# Tuning a minibinder against a Fes1 domain protein

The target is a nucleotide exchange factor Fes1 domain-containing protein from Orectolobiformes, the carpet sharks. The sequence used here may be a single domain of it.

Target sequence: MQPPFLPLLLGLVREQAAGLLEFVDRDGFSVLMRAMQSGIEKLKVKAAFLLQNLLISNPEHKDVLCSMGMVQQLVALIQTEHDSFHEHVLGALCSLVTDFPRGVRQCQELELGLEDILLERSQMLKDQEEFREELEFCEHLLQTCFSQPEEHGMDR

The starting binder has 76 residues and two helices: DELRRIKTSLETALNEAKIAKDLIEYEIEESEEDDDEEQEEKREELREALRYIQNIIAFIEFIILLVEEEIEEEEQ

This is the structural model for those sequences.
């Protein structure tokens, strides 16, 4: 590694980091929502992936996301024909319900029908190794938002 | 044209961010044999840097797609 290369690398990364901060500060989540609503599959995939990453690193944005209707948008995305990118959508939903009661309450809204969607998807993905992470996100959402009372043992 | 120059610049930045990511990951792996408290604190700082660079990579990838879509619209 040459010394002139390292300072250039740091400079380029710093410029993109400033761009990311400005993106978040200047209503970037609205851009992500519009990309998710687009008819362009590649944009939906990368928007979902970026959102998932931002929620892991920046949990303070959960209130803004709930206020703008992101929970409803994410649920709408998984109601399309199953696609592998739905893993990222479910991962973002998991982040929105982690230690965040407002996100849980929005996921519980009866008009979303999320519990039935998750139960049906869990059954569809059962025993498919390639979708193991997506299945784990579904189970996490079910446990966090729709956990059952103590079992009787009769419904097994 | 201007959009293609922007895309090339972003692709360069993406490659450099991925190199930085690989270097951070390698340094974390190199230090895992050392259990002392000072080394664990340094590993945590590296993990924070790793999360940060991963966000930058995801951001650049998304912006490249936006630029690509704009290029396609202009060619239609």
């Amino acid at each position: 590694m040459q010394p002139p290369f390292l300072p250039l690398l740091l400079g380029l990364v710093r410029e993109q980091a400033a761009g990311l901060l400005e993106f978040v500060d200047r209503d970037g989540f609205s851009v992500l929502m519009r990309a998710m609503q687009s008819g362009i599959e590649k944009l939906k995939v990368k928007a979902a992936f970026l959102l998932q990453n931002l929620l892991i690193s920046n949990p303070e944005h959960k209130d803004v996301l709930c206020s703008m209707g992101m929970v409803q948008q994410l649920v709408a995305l998984i109601q399309t024909e199953h696609d592998s990118f739905h893993e990222h959508v479910l991962g973002a939903l998991c982040s929105l319900v982690t230690d965040f009661p407002r996100g849980v309450r929005q996921c519980q809204e009866l008009e979303l029908g999320l519990e039935d969607i998750l139960l049906e998807r869990s059954q569809m993905l059962k025993d498919q190794e390639e979708f193991r992470e997506e299945l784990e996100f579904c189970e996490h959402l079910l446990q966090t938002c729709f956990s059952q009372p103590e079992e009787h043992g009769m419904d097994r | 044209d201007e959009l293609r120059r922007i895309k090339t610049s972003l692709e360069t930045a993406l490659n450099e961010a991925k190199i930085a990511k690989d270097l951070i990951e390698y340094e974390i792996e190199e230090s895992e044999e050392d259990d002392d408290e000072e080394q664990e604190e340094k590993r945590e700082e590296l993990r924070e840097a790793l999360r940060y660079i991963q966000n930058i990579i995801a951001f650049i990838e998304f912006i490249i797609l936006l630029v690509e879509e704009e290029i396609e619209e202009e060619e239609q």

The site is mostly helical. The target's L9, L12, V13, Q16 and A17 line one stretch, leading to a hydrophobic patch around L20, F23, V31, L32 and L50, with K42, K46 and N53 nearby. The binder's second helix makes most of the contacts.

All structures and binding changes here are computed predictions, not laboratory observations. Each mutant is built from the current lead, the best binder so far, and compared with it.

## 1. F62->W

The binder's F62 sits among the target's F23, V31, L32, A35, K46, A47 and L50. F62->W: a worse binder, by prediction. The mutant has no reliable bound pose, perhaps because tryptophan's double ring is too big for this pocket.

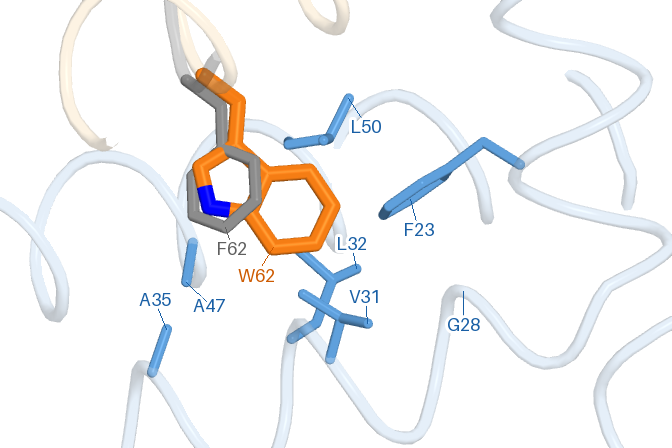
F62->W laid onto the earlier design's pose near the target's F23, L32 and L50, with the old side chain gray, the new one orange and the target's residues blue. In every panel, a dashed line is a polar contact in that particular model; the text follows the consensus of the predictions, so the two can differ.

## 2. I19->V/I53->A/F59->M

The binder's I19 has no stable contact, I53 touches the target's V13, and F59 rests on its G19, L20, F23 and L50. The trio renders the binder less potent in the prediction, with no clear docking position. Losing a flat ring against that patch may hurt, but the mutations can't be separated.

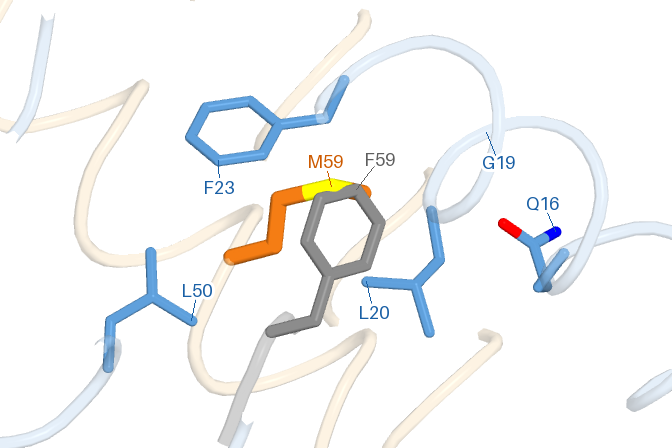
F59->M beside the target's G19, L20, F23 and L50.

## 3. N55->F/I60->Y/F62->I

The binder's N55 touches the target's N53 and hydrogen-bonds to its S57, I60 meets its Q16, and F62 fills the pocket. So here's the deal with this mutant: it is predicted to bind worse. Its placement is uncertain. Isoleucine may underfill the pocket, or the new rings may crowd their neighbors.

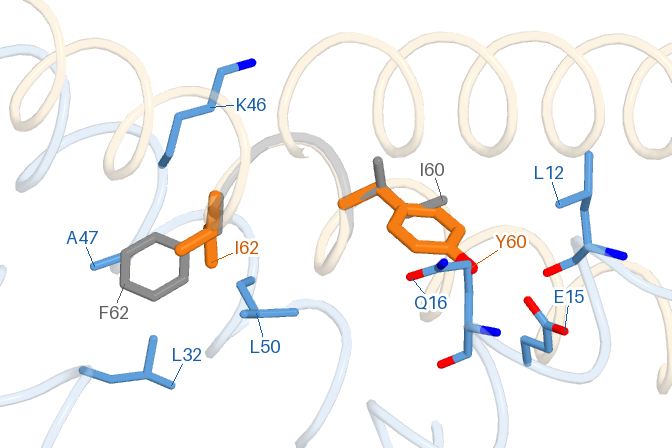
F62->I and I60->Y laid onto the earlier design's pose, near the target's Q16, L32 and L50.

## 4. A17->L

The binder's A17, on the first helix, only grazes the target's V13. A17->L: essentially no change in predicted binding. Leucine does settle against V13, but that extra contact apparently adds little, and the lead keeps alanine.

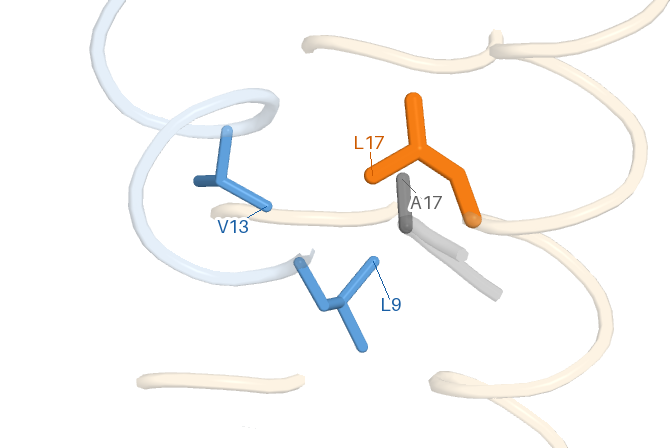
A17->L near the target's L9 and V13.

## 5. A17->S/N55->Y/F59->Y/L65->M

Alongside the binder's A17, N55 and F59, this changes L65, which lies against the target's K42, L43 and K46. The set renders the binder less potent, as modelled. With no dependable pose, there are no contacts to point to a culprit.

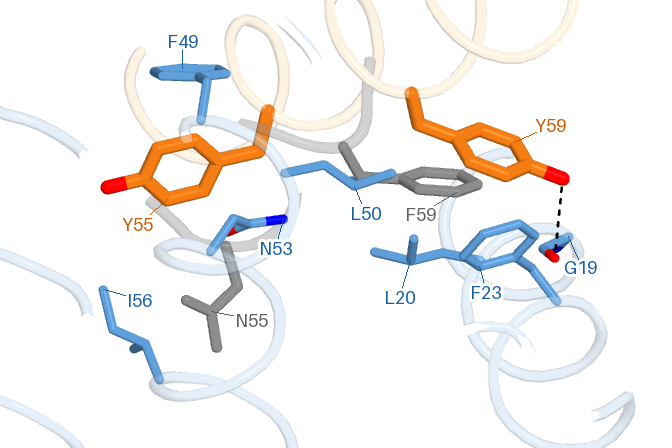
F59->Y and N55->Y near the target's G19, F23, L50 and N53.

## 6. E16->D/I19->Y/L66->F/E69->K

The binder's E16 touches the target's L12, L66 its L43, and E69 its I40 and L43, while I19 has no regular partner. Here's the deal: predicted binding is worse, and the complex is poorly defined. A new lysine near the target's K42 could be repelled, though that is one guess among several.

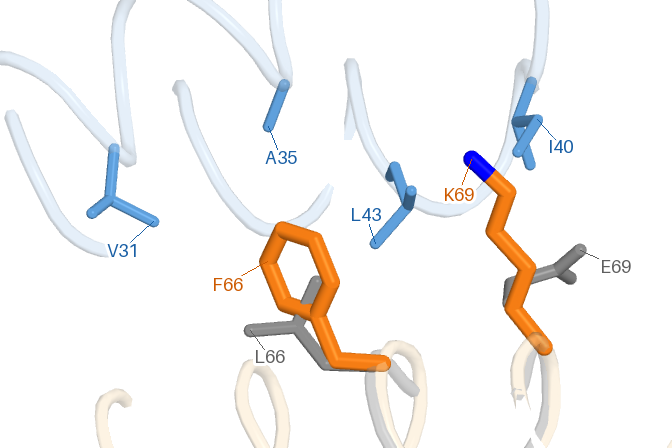
L66->F and E69->K laid onto the earlier design's pose, near the target's V31, I40 and L43.

## 7. L23->Q

The binder's L23 leans on M1 at the target's tip. L23->Q: about the same predicted binding. Glutamine finds no lasting partner, suggesting the M1 contact is worth little. The lead keeps leucine.

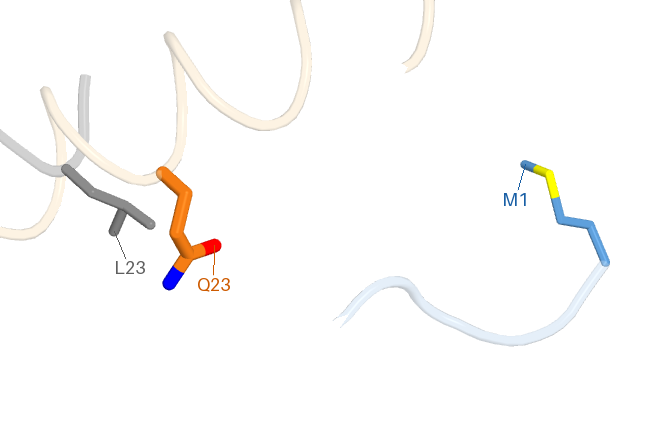
L23->Q near the target's M1.

## 8. A58->H/F62->M/E69->W

The binder's A58 tucks against the target's F49 and L50, F62 occupies the pocket, and E69 meets the target's I40 and L43. These mutations render the binder less potent in the model, and no trustworthy pose emerges. Histidine may be too bulky for its spot, and methionine may replace the ring poorly.

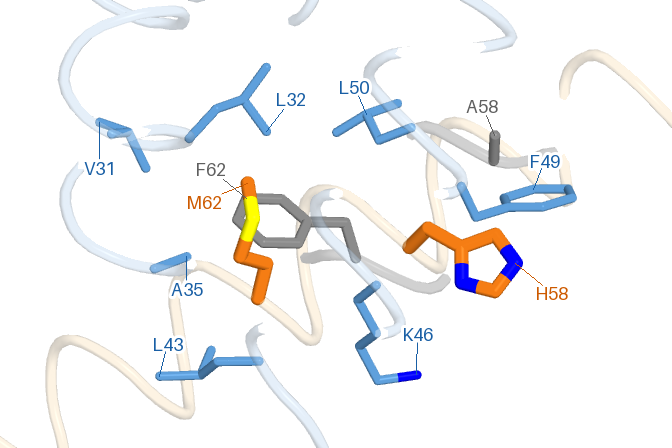
F62->M and A58->H near the target's L32, K46, F49 and L50.

## 9. L10->P/I19->T/A58->T

The binder's L10 brushes the target's Q16, I19 holds no contact, and A58 faces the target's F49 and L50. The deal with this one is weaker predicted binding, without a convincing pose. Proline tends to break helices, and threonine at 58 could be a tight squeeze.

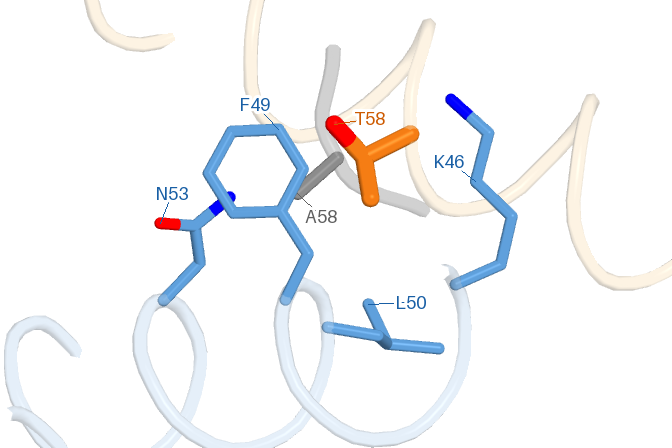
A58->T near the target's F49, L50 and N53.

## 10. L65->A

The binder's L65 spans the target's K42, L43 and K46. L65->A: a far better binder, by prediction, and the new lead.

Of those partners, alanine keeps K42. Elsewhere, the binder's E68 gains a salt bridge to that lysine, and A58 reaches the target's N53. Leucine was probably propping the helix away from the surface, so trimming it lets the neighbors seat better.

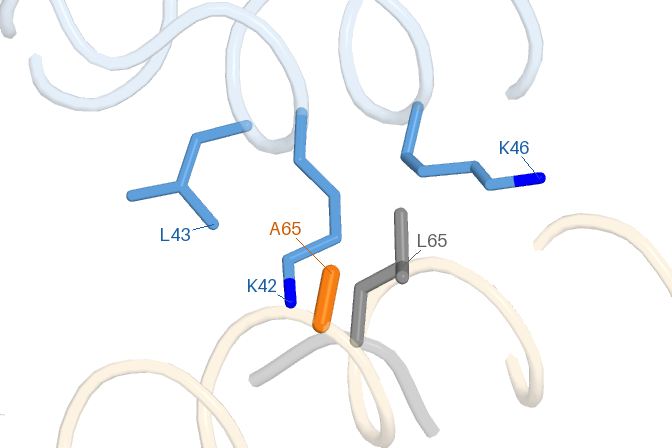
L65->A beside the target's K42, L43 and K46.

## 11. Y26->F/Y52->R/A58->S/E72->R

The binder's Y52 lies on the target's V13 and A17, and A58 on its F49, L50 and N53. The binder's Y26 and E72 have no consistent contacts. The combination renders the binder less potent, as computed.

Serine hydrogen-bonds to the target's N53, but R52 loses tyrosine's contacts and the binder's E16 leaves the target's L12. The lost packing may outweigh the new bond.

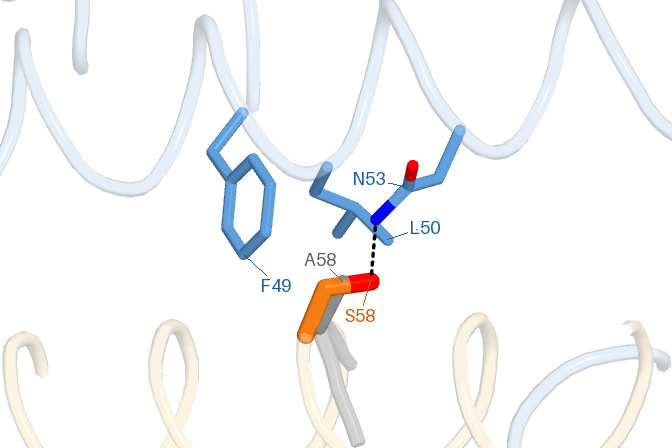
A58->S beside the target's F49, L50 and N53.

## 12. E16->D/A20->T/Q54->N

The binder's E16 and A20 rest on the target's L12 and L9 respectively, and Q54 skims its N53. So here's the deal with this mutant: it is expected to bind worse.

All the new side chains make only glancing contact. Despite some gains elsewhere, the binder's Y52 loses the target's A17, and I60 loses its Q16. Branched threonine may be shifting how the helices sit.

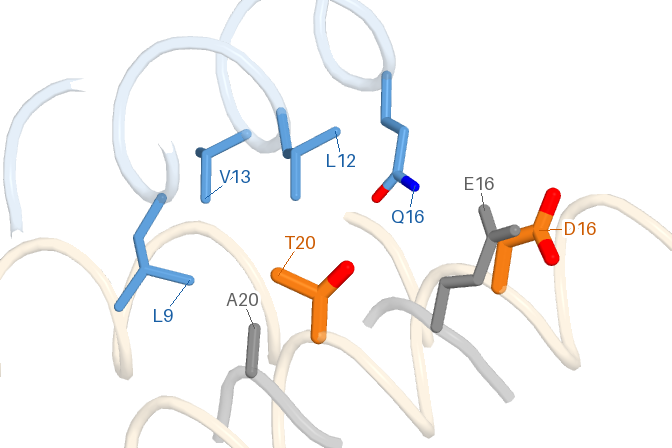
A20->T and E16->D near the target's L9, L12, V13 and Q16.

## 13. E27->M/I56->A/F59->W/A65->E

The binder's E27 grazes the target's M1 and P3, I56 covers its V13, Q16, A17 and L20, F59 sits by its G19, and A65 touches its K42. Together: a far worse predicted binder, with no settled pose. Stripping hydrophobic surface from 56 while adding bulk at 59 and 65 plausibly spoils the fit.

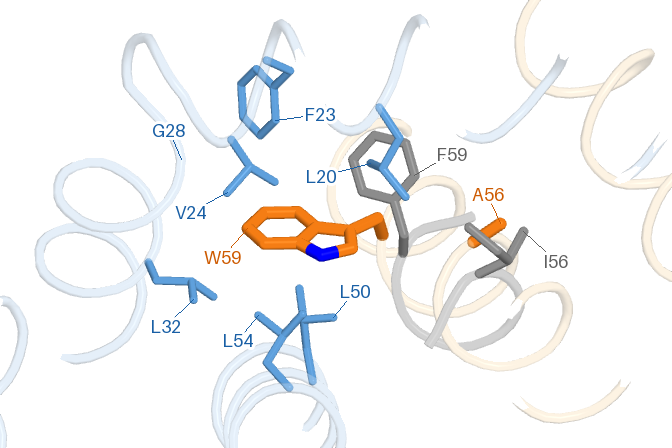
F59->W and I56->A near the target's L20, F23, L32 and L50.

## 14. A20->V/F62->L/E72->Q

The binder's A20 meets the target's L9, F62 is in its pocket, and E72 has no stable partner. This set renders the binder far less potent in the prediction, and it cannot be placed with confidence. Every replacement of F62 so far has come with a loss, though only tryptophan was tried alone.

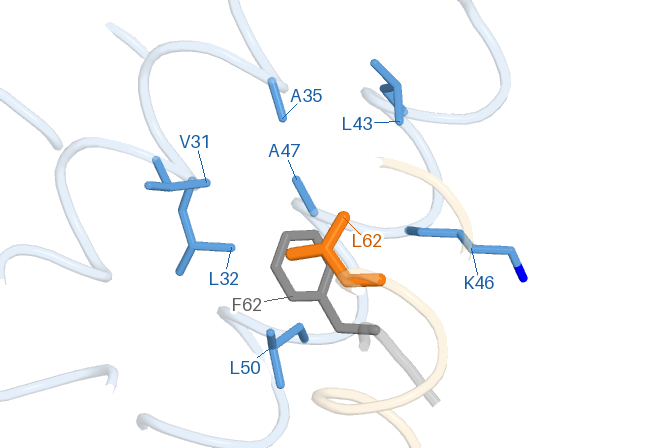
F62->L among the target's V31, L32, A35 and L50.

## 15. E44->A

The binder's E44 has no sustained contact with the target. Here's the deal with E44->A: predicted binding stays about the same. Alanine makes no contact either, and some shuffling elsewhere has little net effect. The lead keeps glutamate.

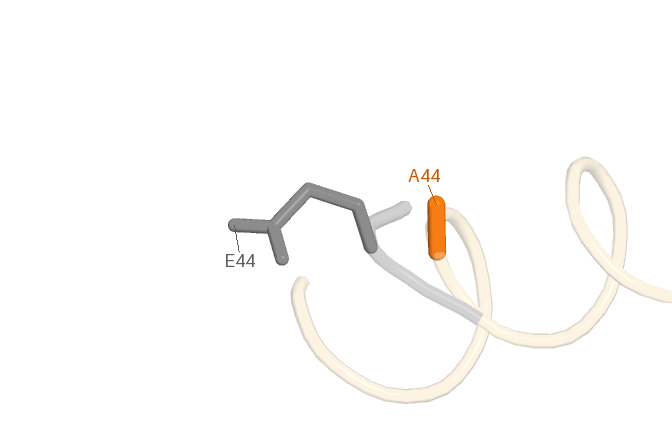
E44->A, with no target residue close enough to be drawn.

## 16. E16->D/L23->Y/F59->Y/E72->F

The binder's E16 touches the target's L12, L23 just reaches its L9, F59 covers its G19, L20, F23 and L50, and E72 is unengaged. The result: a better binder, as modelled, and all four mutations enter the lead.

Y59 keeps the ring's contacts and adds a hydrogen bond to the backbone of the target's G19. Y23 lies against the target's L9, D16 keeps its L12, and F72 stays unengaged. The tyrosines are the likeliest contributors, but neither is tested alone. Both F59->Y and E16->D appeared in earlier losing mutants, so context seems to matter.

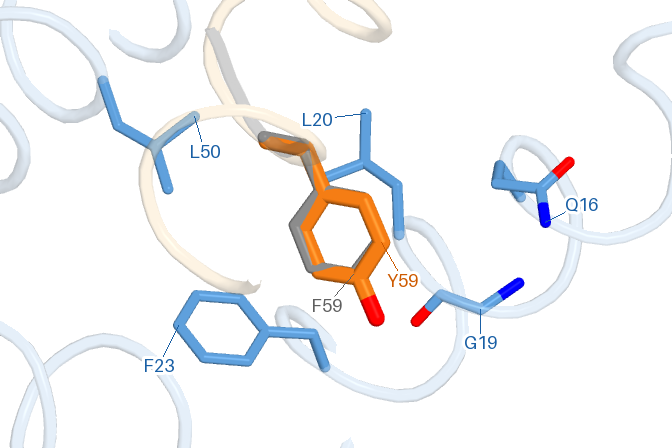
F59->Y beside the target's G19, L20, F23 and L50.

## 17. A17->G/E27->K/L66->H/E69->T

The binder's A17 grazes the target's V13, while E27, L66 and E69 touch its M1, L43 and I40 respectively. The changes render the binder far less potent, by prediction.

K27 loses the target's M1, T69 hardly reaches its I40, and H66 still meets its L43. Polar side chains may suit this greasy end of the site poorly, and glycine may weaken the first helix.

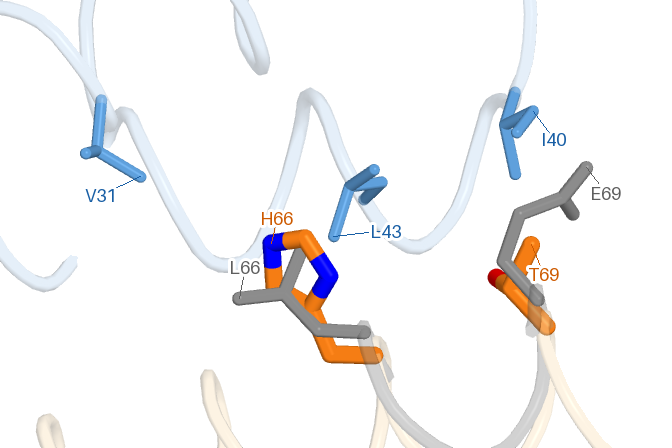
E69->T and L66->H near the target's V31, I40 and L43.

## 18. A58->T

The binder's A58 nestles against the target's F49, L50 and N53. The deal with A58->T, now on its own, is much weaker predicted binding.

Threonine keeps F49 and L50 but loses N53, and farther along, the binder's A65 loses a contact with the target's K46. The branched side chain probably wedges the helix outward. The histidine and serine mutants also fared worse, consistent with a spot suited to a tiny nonpolar group.

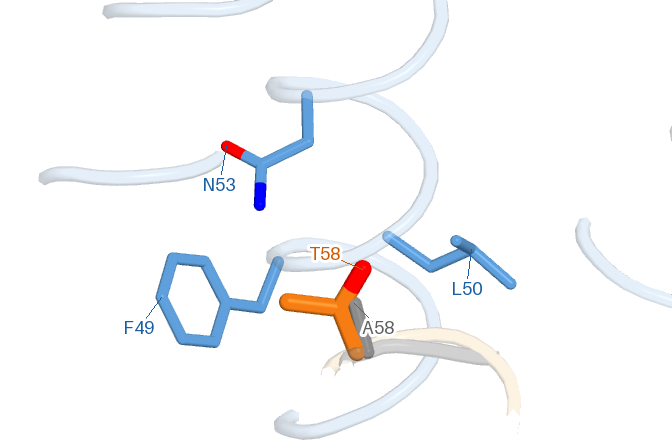
A58->T beside the target's F49, L50 and N53.

## 19. N55->A/L66->M/E69->V

The binder's N55 touches the target's N53 and hydrogen-bonds to its S57, while L66 meets its L43 and E69 its I40. The outcome: a better predicted binder, which becomes the lead.

A55 keeps the target's N53 but gives up the hydrogen bond. M66 moves to the target's V31, V69 covers its I40 and L43, and the binder's Y52 regains the target's A17. A better hydrophobic match is a reasonable explanation, though the credit can't be divided.

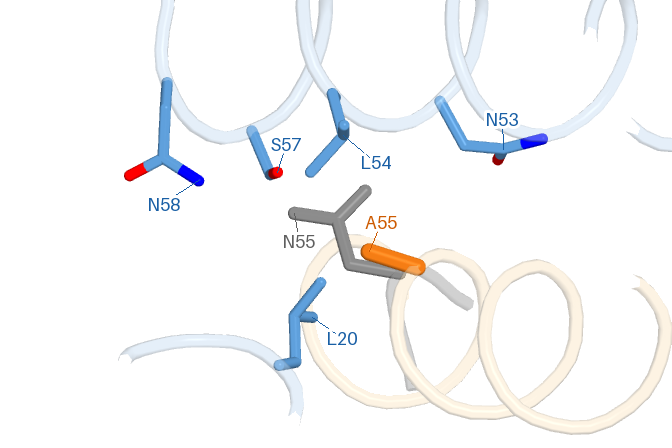
N55->A near the target's L20, N53 and S57.

## What this target wants

The best design is mutant 19, predicted to bind far better than the start, with a confidently modelled interface. It carries E16->D/L23->Y/N55->A/F59->Y/L65->A/L66->M/E69->V/E72->F.

Final sequence: DELRRIKTSLETALNDAKIAKDYIEYEIEESEEDDDEEQEEKREELREALRYIQAIIAYIEFIIAMVEVEIFEEEQ

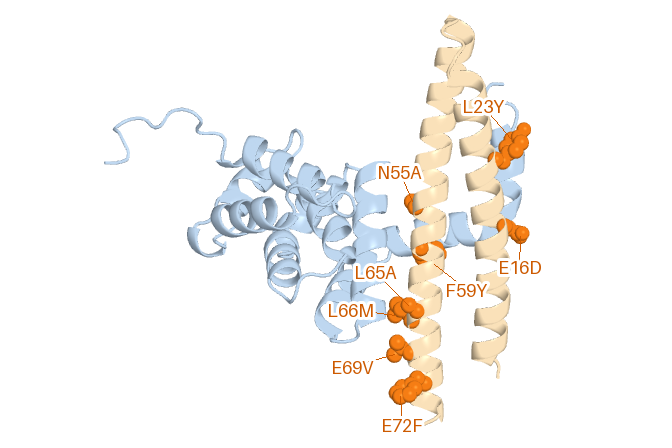
The final complex, with the target pale blue, the binder pale orange and the side chains that differ from the start as orange spheres.

The predictions favor an aromatic core on the binder's second helix: phenylalanine at 62 in the pocket around the target's V31, L32 and L50, and tyrosine at 59, within hydrogen-bonding reach of the target's G19 backbone.

Beside that core, they favor small side chains. Alanine at binder positions 58 and 65 has the clearest support, since single mutations isolate both. The binder's E61 and E68 supply negative charge for the target's K46 and K42.

With less certainty, the predictions favor nonpolar residues at binder positions 55, 66 and 69. The binder's Y52, I56 and I60 cover the target's Q16 and A17, while A20 and Y23 on the first helix meet its L9.

The changes to avoid, on these predictions, are extra bulk at 58 or 65, any swap of F62, and probably branching at 20 or polar replacements at 66 and 69. A close fit along the second helix appears to matter more than any one added contact.